# A Nanobody Against an ATP-Binding Protein from *Rhodococcus*

Target, ATP-binding protein (possibly one domain of it): MANTASIDSALERTHPVVELRVRAEPGQLPVLRAVAAAIALQQGFDLDAVADVKLAIDEAGTRLITRAPQGATLSCRFQAMPPALRISASAPTVDGGLTADSRTFGWHVLNALADSVEVNVDESDEGSVTTIDVSLTDSSAVL

Starting design, a nanobody numbered sequentially along the chain: EVQLVESGGGVVQPGGSLRLSCVASRITFILIAPAWYRQTPGNQRDWLATIFARGKTLYADSVKGRFTVSRDNAKNTVYLQMNSLRPEDTALYYCRDYLDNYWGQGTLVTVSS

The predicted pose of the binder on its target:
């Protein structure tokens, strides 16, 4: 019986992951946008799709930054899976409230931009870690 | 620096329609997610609608079904079609792109009998 961890490892061998770690601060959003744009361009996304990718990472990052304790690290993983780009952003968070976010403007922006958006909160003895997973597709990138 | 210039405001009767335009001053600037806002005296600017680069739209509940945002990327222009206008729609209307930190002069819409 294959498990989820075994399947994820196989996907990483065929679709490598780029990971970016920054301080969870608004001043780092331009760096996130620049990296996300570069990855999307390398995958062949057109300029309109690149603009949507930049907005998606900016919104996901902003939502995590506003809930992160001072000194936290924001970790972003990018995986090109043509025609999709998968983005996973995570950070420690202090509120634990995915439900509080479901009606905010930023949540509606992410759902409007992405083919899928998932938010998961992992609670442990060390606190909560929130992960936002976003997938954007550009069919023009199949070349 | 890129500046968006609003136009198309005016005086209309209740139930009327107007089409606002928002034009980028430099043709080489790519609009990411332009949005429309409005402001009445003494209040903050209220968000109304956003159109994303690939054409998806998002609306505030107060205008959904009455206002339609659209864009023409070749002309660096964003439009707001306002239908079934009401006196409470009287305001100064602004557009701003996602990453901009400037506001234009706005365009005044007055809905009165």
């Amino acid at each position: 019986m294959a498990n989820t961890a075994s399947i994820d490892s196989a996907l990483e061998r065929t679709h490598p992951v780029v990971e970016l770690r920054v301080r969870a601060e608004p001043g780092q959003l331009p760096v996130l946008r620049a990296v996300a744009a570069a990855i999307a361009l390398q995958q062949g996304f057109d300029l309109d799709a690149v603009a949507d990718v930049k907005l998606a990472i900016d919104e996901a990052g902003t939502r995590l930054i506003t809930r992160a304790p001072q000194g936290a690290t924001l970790s972003c993983r990018f995986q090109a899976m043509p025609p999709a780009l998968r983005i996973s952003a995570s950070a420690p968070t202090v509120d634990g409230g995915l439900t509080a976010d479901s009606r905010t403007f930023g949540w509606h922006v992410l759902n409007a931009l992405a083919d899928s958006v998932e938010v998961n909160v992992d609670e442990s003895d060390e606190g909560s870690v929130t992960t936002i997973d976003v997938s954007l597709t550009d069919s023009s990138a199949v070349l | 620096e890129v500046q968006l210039v609003e136009s198309g405001g005016g005086v209309v009767q209740p139930g009327g329609s107007l089409r606002l335009s928002c034009v980028a001053s430099r043709i080489t600037f790519i609009l990411i997610a332009p949005a429309w806002y409005r402001q009445t005296p003494g209040n903050q600017r209220d968000w109304l609608a956003t159109i994303f680069a690939r054409g998806k739209t998002l609306y505030a509940d107060s205008v959904k079904g009455r206002f339609t945002v659209s864009r023409d990327n070749a002309k660096n222009t964003v439009y707001l079609q306002m239908n079934s206008l009401r006196p409470e729609d009287t305001a100064l209307y602004y557009c701003r792109d996602y990453l901009d930190n400037y506001w234009g002069q706005g365009t005044l819409v007055t809905v009165s009998s």

The structures and the rankings here both come from computer prediction; no binding was measured in the laboratory.

## Phe29Ser and Ile30Arg

The first variant changed two neighbours in CDR1 of the starting design. Phe29 had no steady contact with the target, and Ile30 only grazed the target's Leu47. Phe29Ser put a small polar residue at the first position, and Ile30Arg put a long, positively charged one at the second.

The variant was superior by the score and became the best design so far. Arg30 now formed a salt bridge with the target's Asp48, while Ser29 still touched nothing steadily. The new charge pair probably helped, but the two changes were made together and their effects cannot be separated.

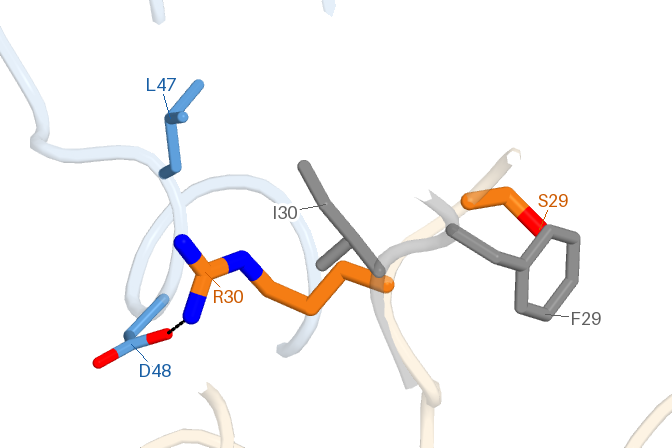
Ile30Arg and Phe29Ser beside target residues Leu47 and Asp48, with the old side chains in gray, the new ones in orange and the target in blue. Throughout, dashed lines are the polar contacts of just the one model drawn; the text counts only contacts that most of the models share.

## Arg30Met, Ala53Ser and Leu99Glu

The next variant, built like every later one on the best design so far, changed three loops at once. Arg30 held its salt bridge with Asp48. Ala53, in CDR2, sat against Asp48 and made a hydrogen bond to Asp52 through its own backbone. Leu99, in CDR3, rested on the target's Arg33. The changes were Arg30Met, Ala53Ser and Leu99Glu.

By the score this variant was far inferior, so Arg30, Ala53 and Leu99 stayed. Met30 packed against Leu47 but gave up the salt bridge. Ser53 kept its contact with Asp48 and lost the backbone hydrogen bond. Glu99 gained a salt bridge with Arg33, which evidently did not make up the difference. Losing the charge pair at position 30 may have contributed, though no single change can be blamed.

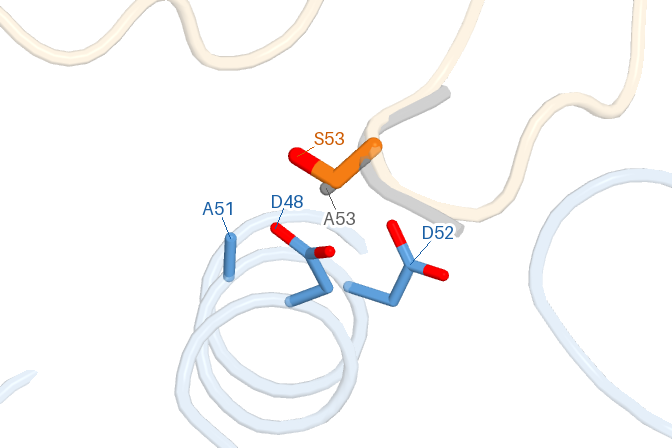
Ala53Ser beside target residues Asp48, Ala51 and Asp52.

## Arg54Tyr, Lys56Asp and Leu58Thr

This variant reworked CDR2. Arg54 was the busiest residue in the interface: it packed on Asp48, Ala49 and Asp52, formed a salt bridge with Asp52, and its side chain hydrogen-bonded to the backbone of Leu113 and Thr137. Lys56 hydrogen-bonded to the backbone of Ala112, and Leu58 packed on His108 and Ala112. They became tyrosine, aspartate and threonine.

The result was far inferior by the score, and the best design so far was unchanged. The model no longer placed the binder reliably, so no new contacts can be described. One likely factor is charge: the variant removed two positive side chains and added a negative one close to an acidic part of the target.

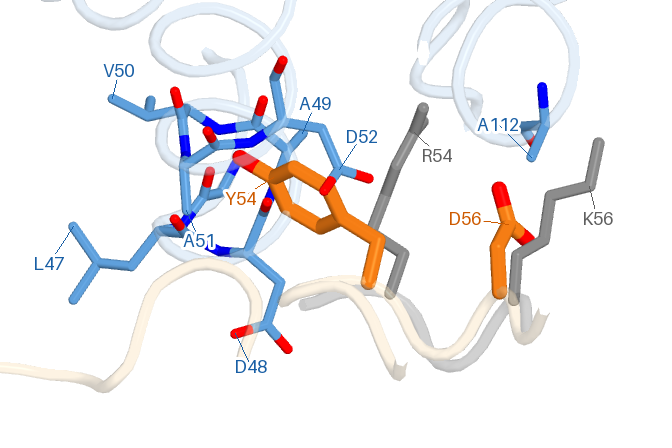
Arg54Tyr and Lys56Asp, laid onto the earlier design's pose, near target residues Asp48, Ala49, Asp52 and Ala112.

## Arg54Ser and Tyr98Lys

Here Arg54, with the same set of contacts, became serine. In CDR3, Tyr98 became lysine. Tyr98 had packed on Leu55 and Asp58 and hydrogen-bonded to Asp58 and Glu59.

Again the variant was far inferior by the score and was not carried forward, and again its position on the target could not be trusted. Serine is too short and lacks the charge to replace arginine's salt bridge, which may explain part of the loss. The share due to Tyr98Lys is unknown.

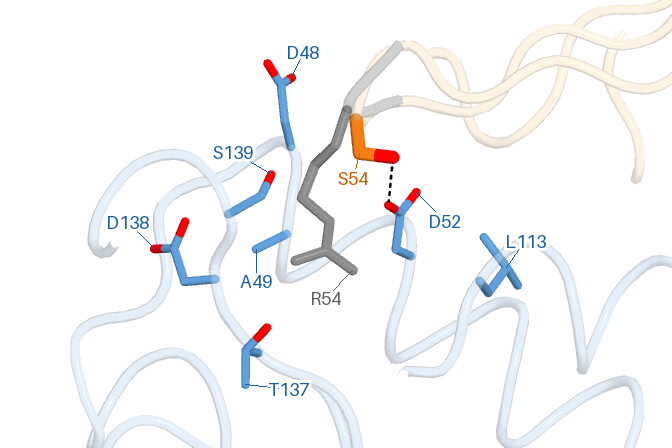
Arg54Ser near target residues Asp48, Ala49, Asp52, Leu113 and Thr137.

## Arg30Tyr, Phe52Thr and Leu58Phe

Three contact residues changed in this variant. Arg30 was paired with Asp48. Phe52, in CDR2, filled a greasy patch made by Leu55, Val109, Ala112 and Leu113. Leu58 lay on His108 and Ala112. The changes were Arg30Tyr, Phe52Thr and Leu58Phe.

The variant was inferior by the score, and the earlier residues were kept. Tyr30 made a fair replacement on paper, packing on Leu47 and Ala51 and hydrogen-bonding to both the side chain and the backbone of Asp48. Phe58 packed on Val109 and Ala112. Thr52, however, kept only Leu113. The smaller, more polar threonine probably covered the hydrophobic patch poorly, although the other two changes may also have mattered.

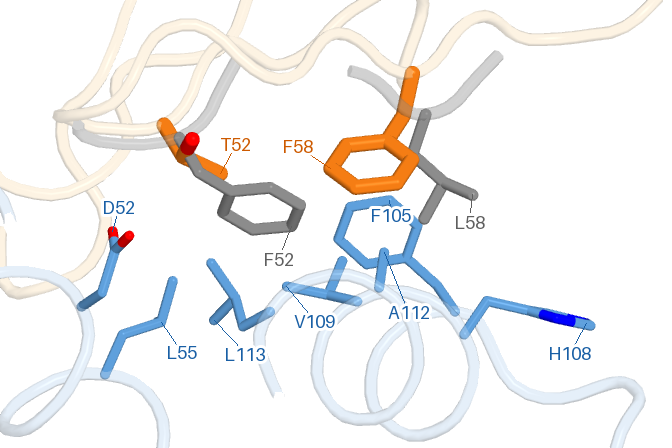
Phe52Thr and Leu58Phe near target residues Leu55, His108, Val109, Ala112 and Leu113.

## Ala33Gly

This single change, at the end of CDR1, removed one methyl group. Ala33 had made only slight contact with Leu55.

The variant was superior by the score, and Gly33 joined the best design so far. Yet glycine touched Leu55 just as lightly, and Tyr98 lost both its packing and its hydrogen bond to Asp58. The contacts do not explain the gain.

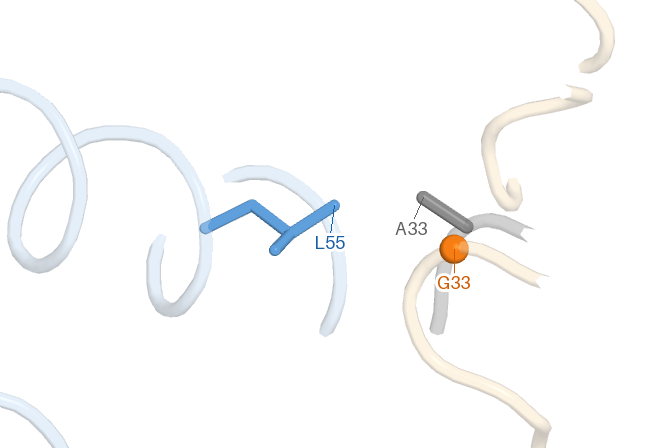
Ala33Gly beside target residue Leu55.

## Asn101Asp

Asn101, in CDR3, had no steady contact with the target. This variant exchanged it for aspartate, which is similar in size but negatively charged.

The score was about the same, and Asn101 was retained. Asp101 made no steady contact either. The hydrogen bond from Lys56 to the backbone of Ala112 disappeared, without a visible effect on the ranking.

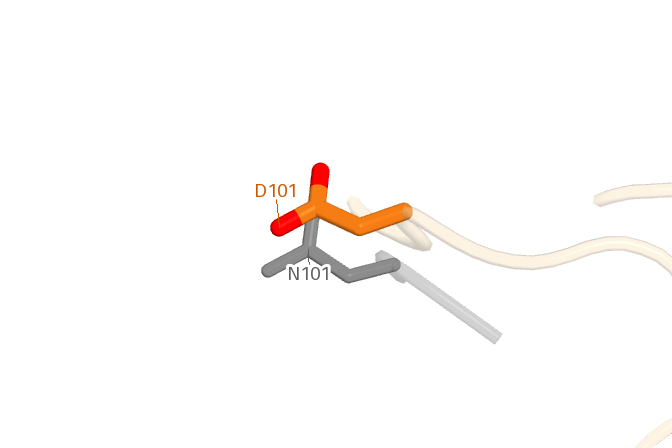
Asn101Asp, with no target residue close enough to be drawn.

## Arg54Glu

This variant tested position 54 alone, reversing its charge. Arg54 still had its salt bridge with Asp52, its packing on Asp48, Ala49 and Asp52, and its hydrogen bonds to the backbone of Leu113 and Thr137.

The variant was far inferior by the score, so Arg54 remained. Glu54 was not short of contacts: it packed on Asp48 and Ala49, and hydrogen-bonded to the side chain of Ser139 and to the backbone of Ala49 and Ser139. But it also sat close to Asp46, Asp52 and Asp138, and Leu58 lost its packing on Ala112. Repulsion between like charges is the likely reason.

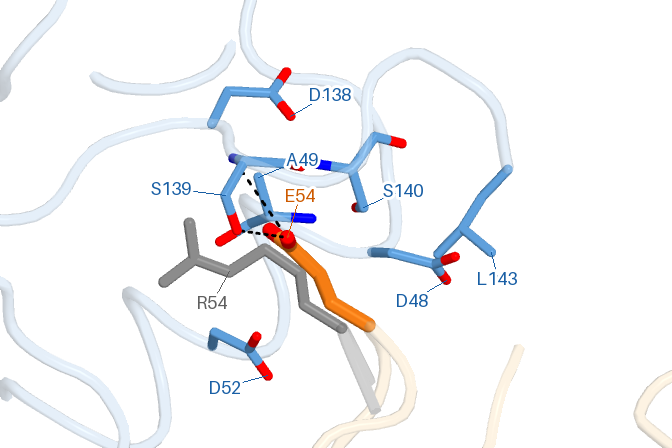
Arg54Glu near target residues Asp48, Ala49, Asp52, Asp138 and Ser139.

## Ala53Phe

Next door, Ala53 was changed by itself to a large aromatic residue. The alanine packed on Asp48, and its backbone hydrogen-bonded to Asp52.

This too was far inferior by the score, and Ala53 stayed. Phe53 packed on Asp48 and Ala51, and Leu99 gained contact with Lys54, but the backbone hydrogen bond to Asp52 was gone. The phenylalanine was probably too bulky for this close-fitting position.

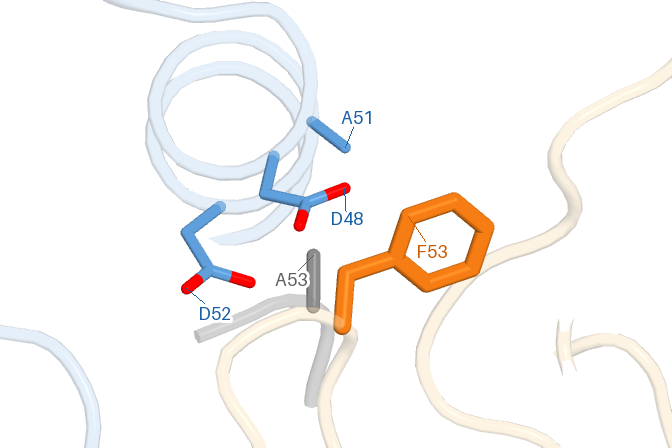
Ala53Phe near target residues Asp48, Ala51 and Asp52.

## Leu31Phe, Tyr98Leu and Leu99Ile

This variant combined one change in CDR1 with two in CDR3. Leu31 had no steady contact. Tyr98 now packed on Leu55 and Glu59 and hydrogen-bonded to Glu59, while Leu99 packed on Arg33 and Asp58. The changes were Leu31Phe, Tyr98Leu and Leu99Ile.

The variant was superior by the score, and all three changes were carried forward. Leu98 packed on Leu55 and Phe105, and Ile99 reached Leu55 as well as Arg33 and Asp58. Phe31 still touched nothing steadily. A more hydrophobic contact around Leu55 may account for the gain, but the changes were not tested separately here.

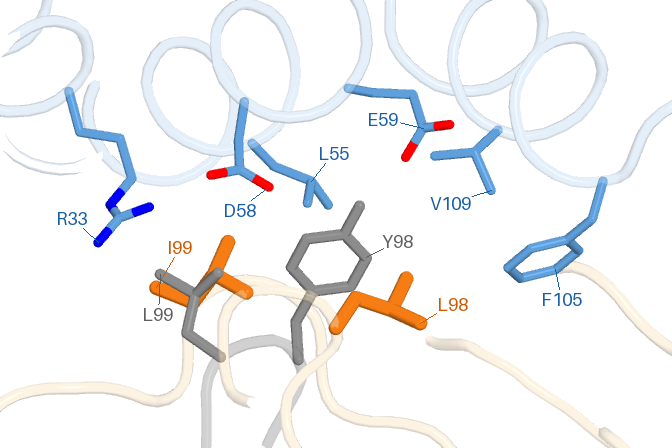
Tyr98Leu and Leu99Ile near target residues Arg33, Leu55, Asp58, Glu59 and Phe105.

## Leu98Tyr

With Phe31 and Ile99 in place, this variant returned position 98 alone to tyrosine. Leu98 had been packing on Leu55 and Phe105.

It was far inferior by the score, and Leu98 was kept. Tyr98 packed on Leu55, Phe105 and Val109 and hydrogen-bonded to Glu59, so it had more contacts of its own, but Ile99 lost Leu55. The larger tyrosine may fit badly beside Ile99; the contacts alone hardly account for so large a drop.

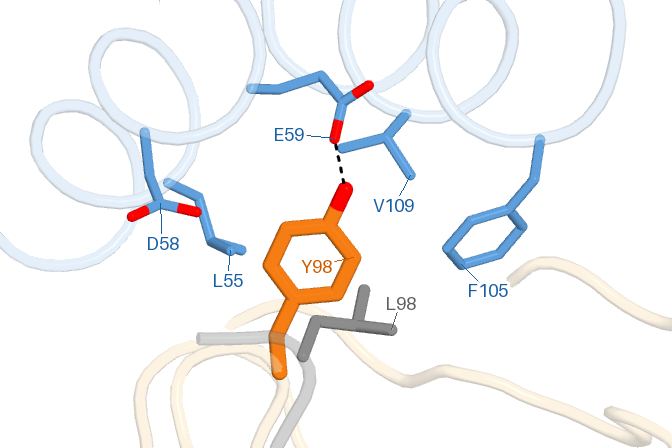
Leu98Tyr near target residues Leu55, Glu59, Phe105 and Val109.

## Ile32Glu, Leu98Tyr and Ile99Leu

The same tyrosine appeared again, now with two companions. Ile32, in CDR1, packed on Ala51, Lys54 and Leu55, and became glutamate. Leu98, on Leu55 and Phe105, became tyrosine. Ile99, on Arg33, Leu55 and Asp58, became leucine.

This time the score was about the same, and the best design so far stood. Glu32 formed a salt bridge with Lys54 while still packing on Ala51 and Leu55. Tyr98 packed on Leu55 and Asp58 and hydrogen-bonded to Glu59, and Leu99 kept all of Ile99's contacts. Tyrosine at 98 therefore seems to depend on its neighbours, though whether Leu99 or Glu32 made it acceptable is not settled.

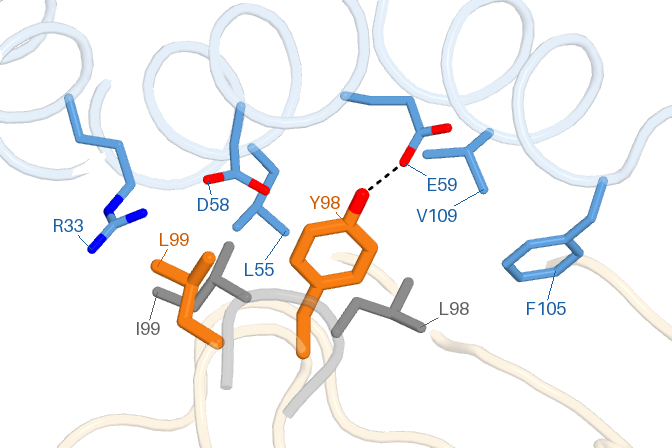
Leu98Tyr and Ile99Leu near target residues Arg33, Leu55, Asp58, Glu59 and Phe105.

## Asn101Asp on the Updated Design

Asn101Asp was repeated on the newer background, where Asn101 still had no steady contact with the target.

Once more the score hardly moved, and Asn101 stayed. Asp101 also lacked steady contact, consistent with a position outside the working interface.

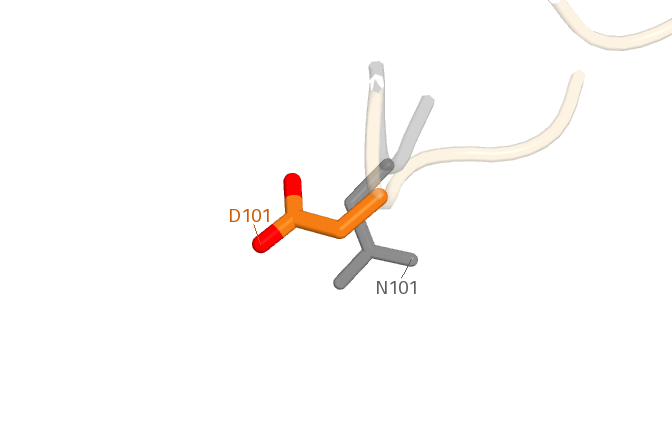
Asn101Asp on the updated design, with no target residue close enough to be drawn.

## Ile32Leu, Phe52Asn and Leu98Gly

This variant changed three hydrophobic contact residues. Ile32 packed on Ala51, Lys54 and Leu55; Phe52 on Leu55, Val109, Ala112 and Leu113; and Leu98 on Leu55 and Phe105. They became leucine, asparagine and glycine.

The variant was far inferior by the score and was set aside. The model could not settle the binder on the target, so its contacts cannot be read. The loss of hydrophobic surface at positions 52 and 98 is a plausible cause, with the individual shares unknown.

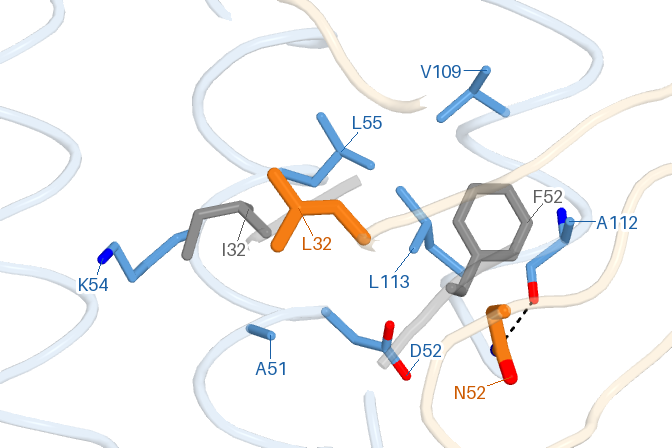
Phe52Asn and Ile32Leu near target residues Ala51, Lys54, Leu55, Val109, Ala112 and Leu113.

## Ser29Tyr, Ile32Tyr and Ile99Leu

The last variant placed two tyrosines in CDR1 and a leucine in CDR3. Ser29 had no steady contact, Ile32 packed on Ala51, Lys54 and Leu55, and Ile99 on Arg33, Leu55 and Asp58. The changes were Ser29Tyr, Ile32Tyr and Ile99Leu.

It was inferior by the score, and none of the three was kept. Tyr29 made no steady contact. Tyr32 packed on Ala51 and Lys54 and hydrogen-bonded to Lys54, but lost Leu55. Leu99 matched Ile99's contacts. The missing contact with hydrophobic Leu55 may have counted against the variant, though the changes came as a group.

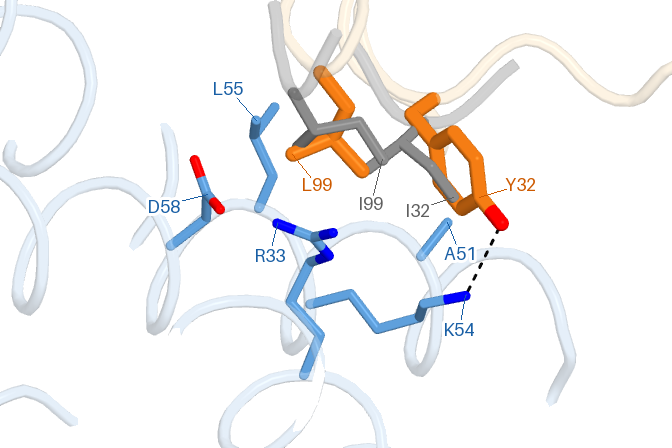
Ile99Leu and Ile32Tyr near target residues Arg33, Ala51, Lys54, Leu55 and Asp58.

## The Final Design

The best design overall was the one that gained Leu31Phe, Tyr98Leu and Leu99Ile, on top of Phe29Ser, Ile30Arg and Ala33Gly. It was far superior to the starting design by the score.

Final design: EVQLVESGGGVVQPGGSLRLSCVASRITSRFIGPAWYRQTPGNQRDWLATIFARGKTLYADSVKGRFTVSRDNAKNTVYLQMNSLRPEDTALYYCRDLIDNYWGQGTLVTVSS

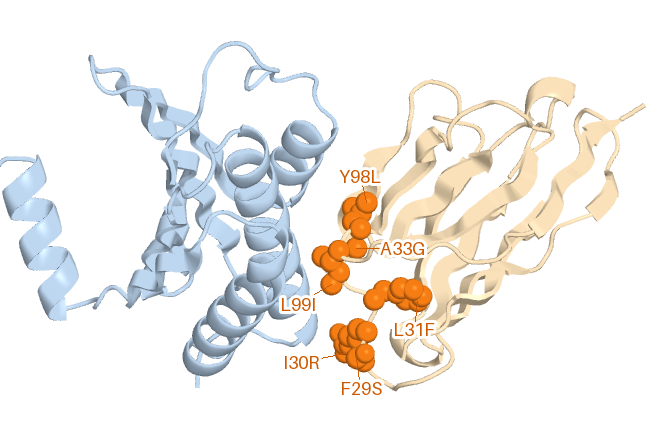
The whole final complex, with the target in pale blue, the binder in pale orange and the side chains that differ from the start as orange spheres.

## What This Target Wants from a Binder

The predictions favor a binder that pairs positive charge with the target's acidic patch and lays hydrophobic side chains over its greasy one. Arg54 is the clearest requirement. Every variant that replaced it was far inferior, and Arg54Glu showed this in isolation. Arg30, facing Asp48, appears to help in the same way, although it was only ever changed in company. Position 53, between them in the interface, favors a small residue: phenylalanine alone was strongly disfavored.

Phe52 covers Leu55, Val109, Ala112 and Leu113, and both variants with a smaller, polar residue there lost ground, always alongside other changes. Leu58 beside it is best left hydrophobic, with the same caution. Trp47, which packs on Phe105, was never varied.

Positions 98 and 99 should be chosen together. Leucine with isoleucine was favored; tyrosine beside isoleucine was not, yet tyrosine beside leucine held level when Glu32 was also present. Position 32 can be hydrophobic, and glutamate may be tolerated there because Lys54 is near. Gly33 was favored for reasons the contacts do not show, and position 101 made little difference.

Above all, the predictions advise against negative charge at position 54, bulk at position 53, and judging a change by its number of contacts alone: Glu54 and Tyr98 both had plenty, and each single change was far inferior.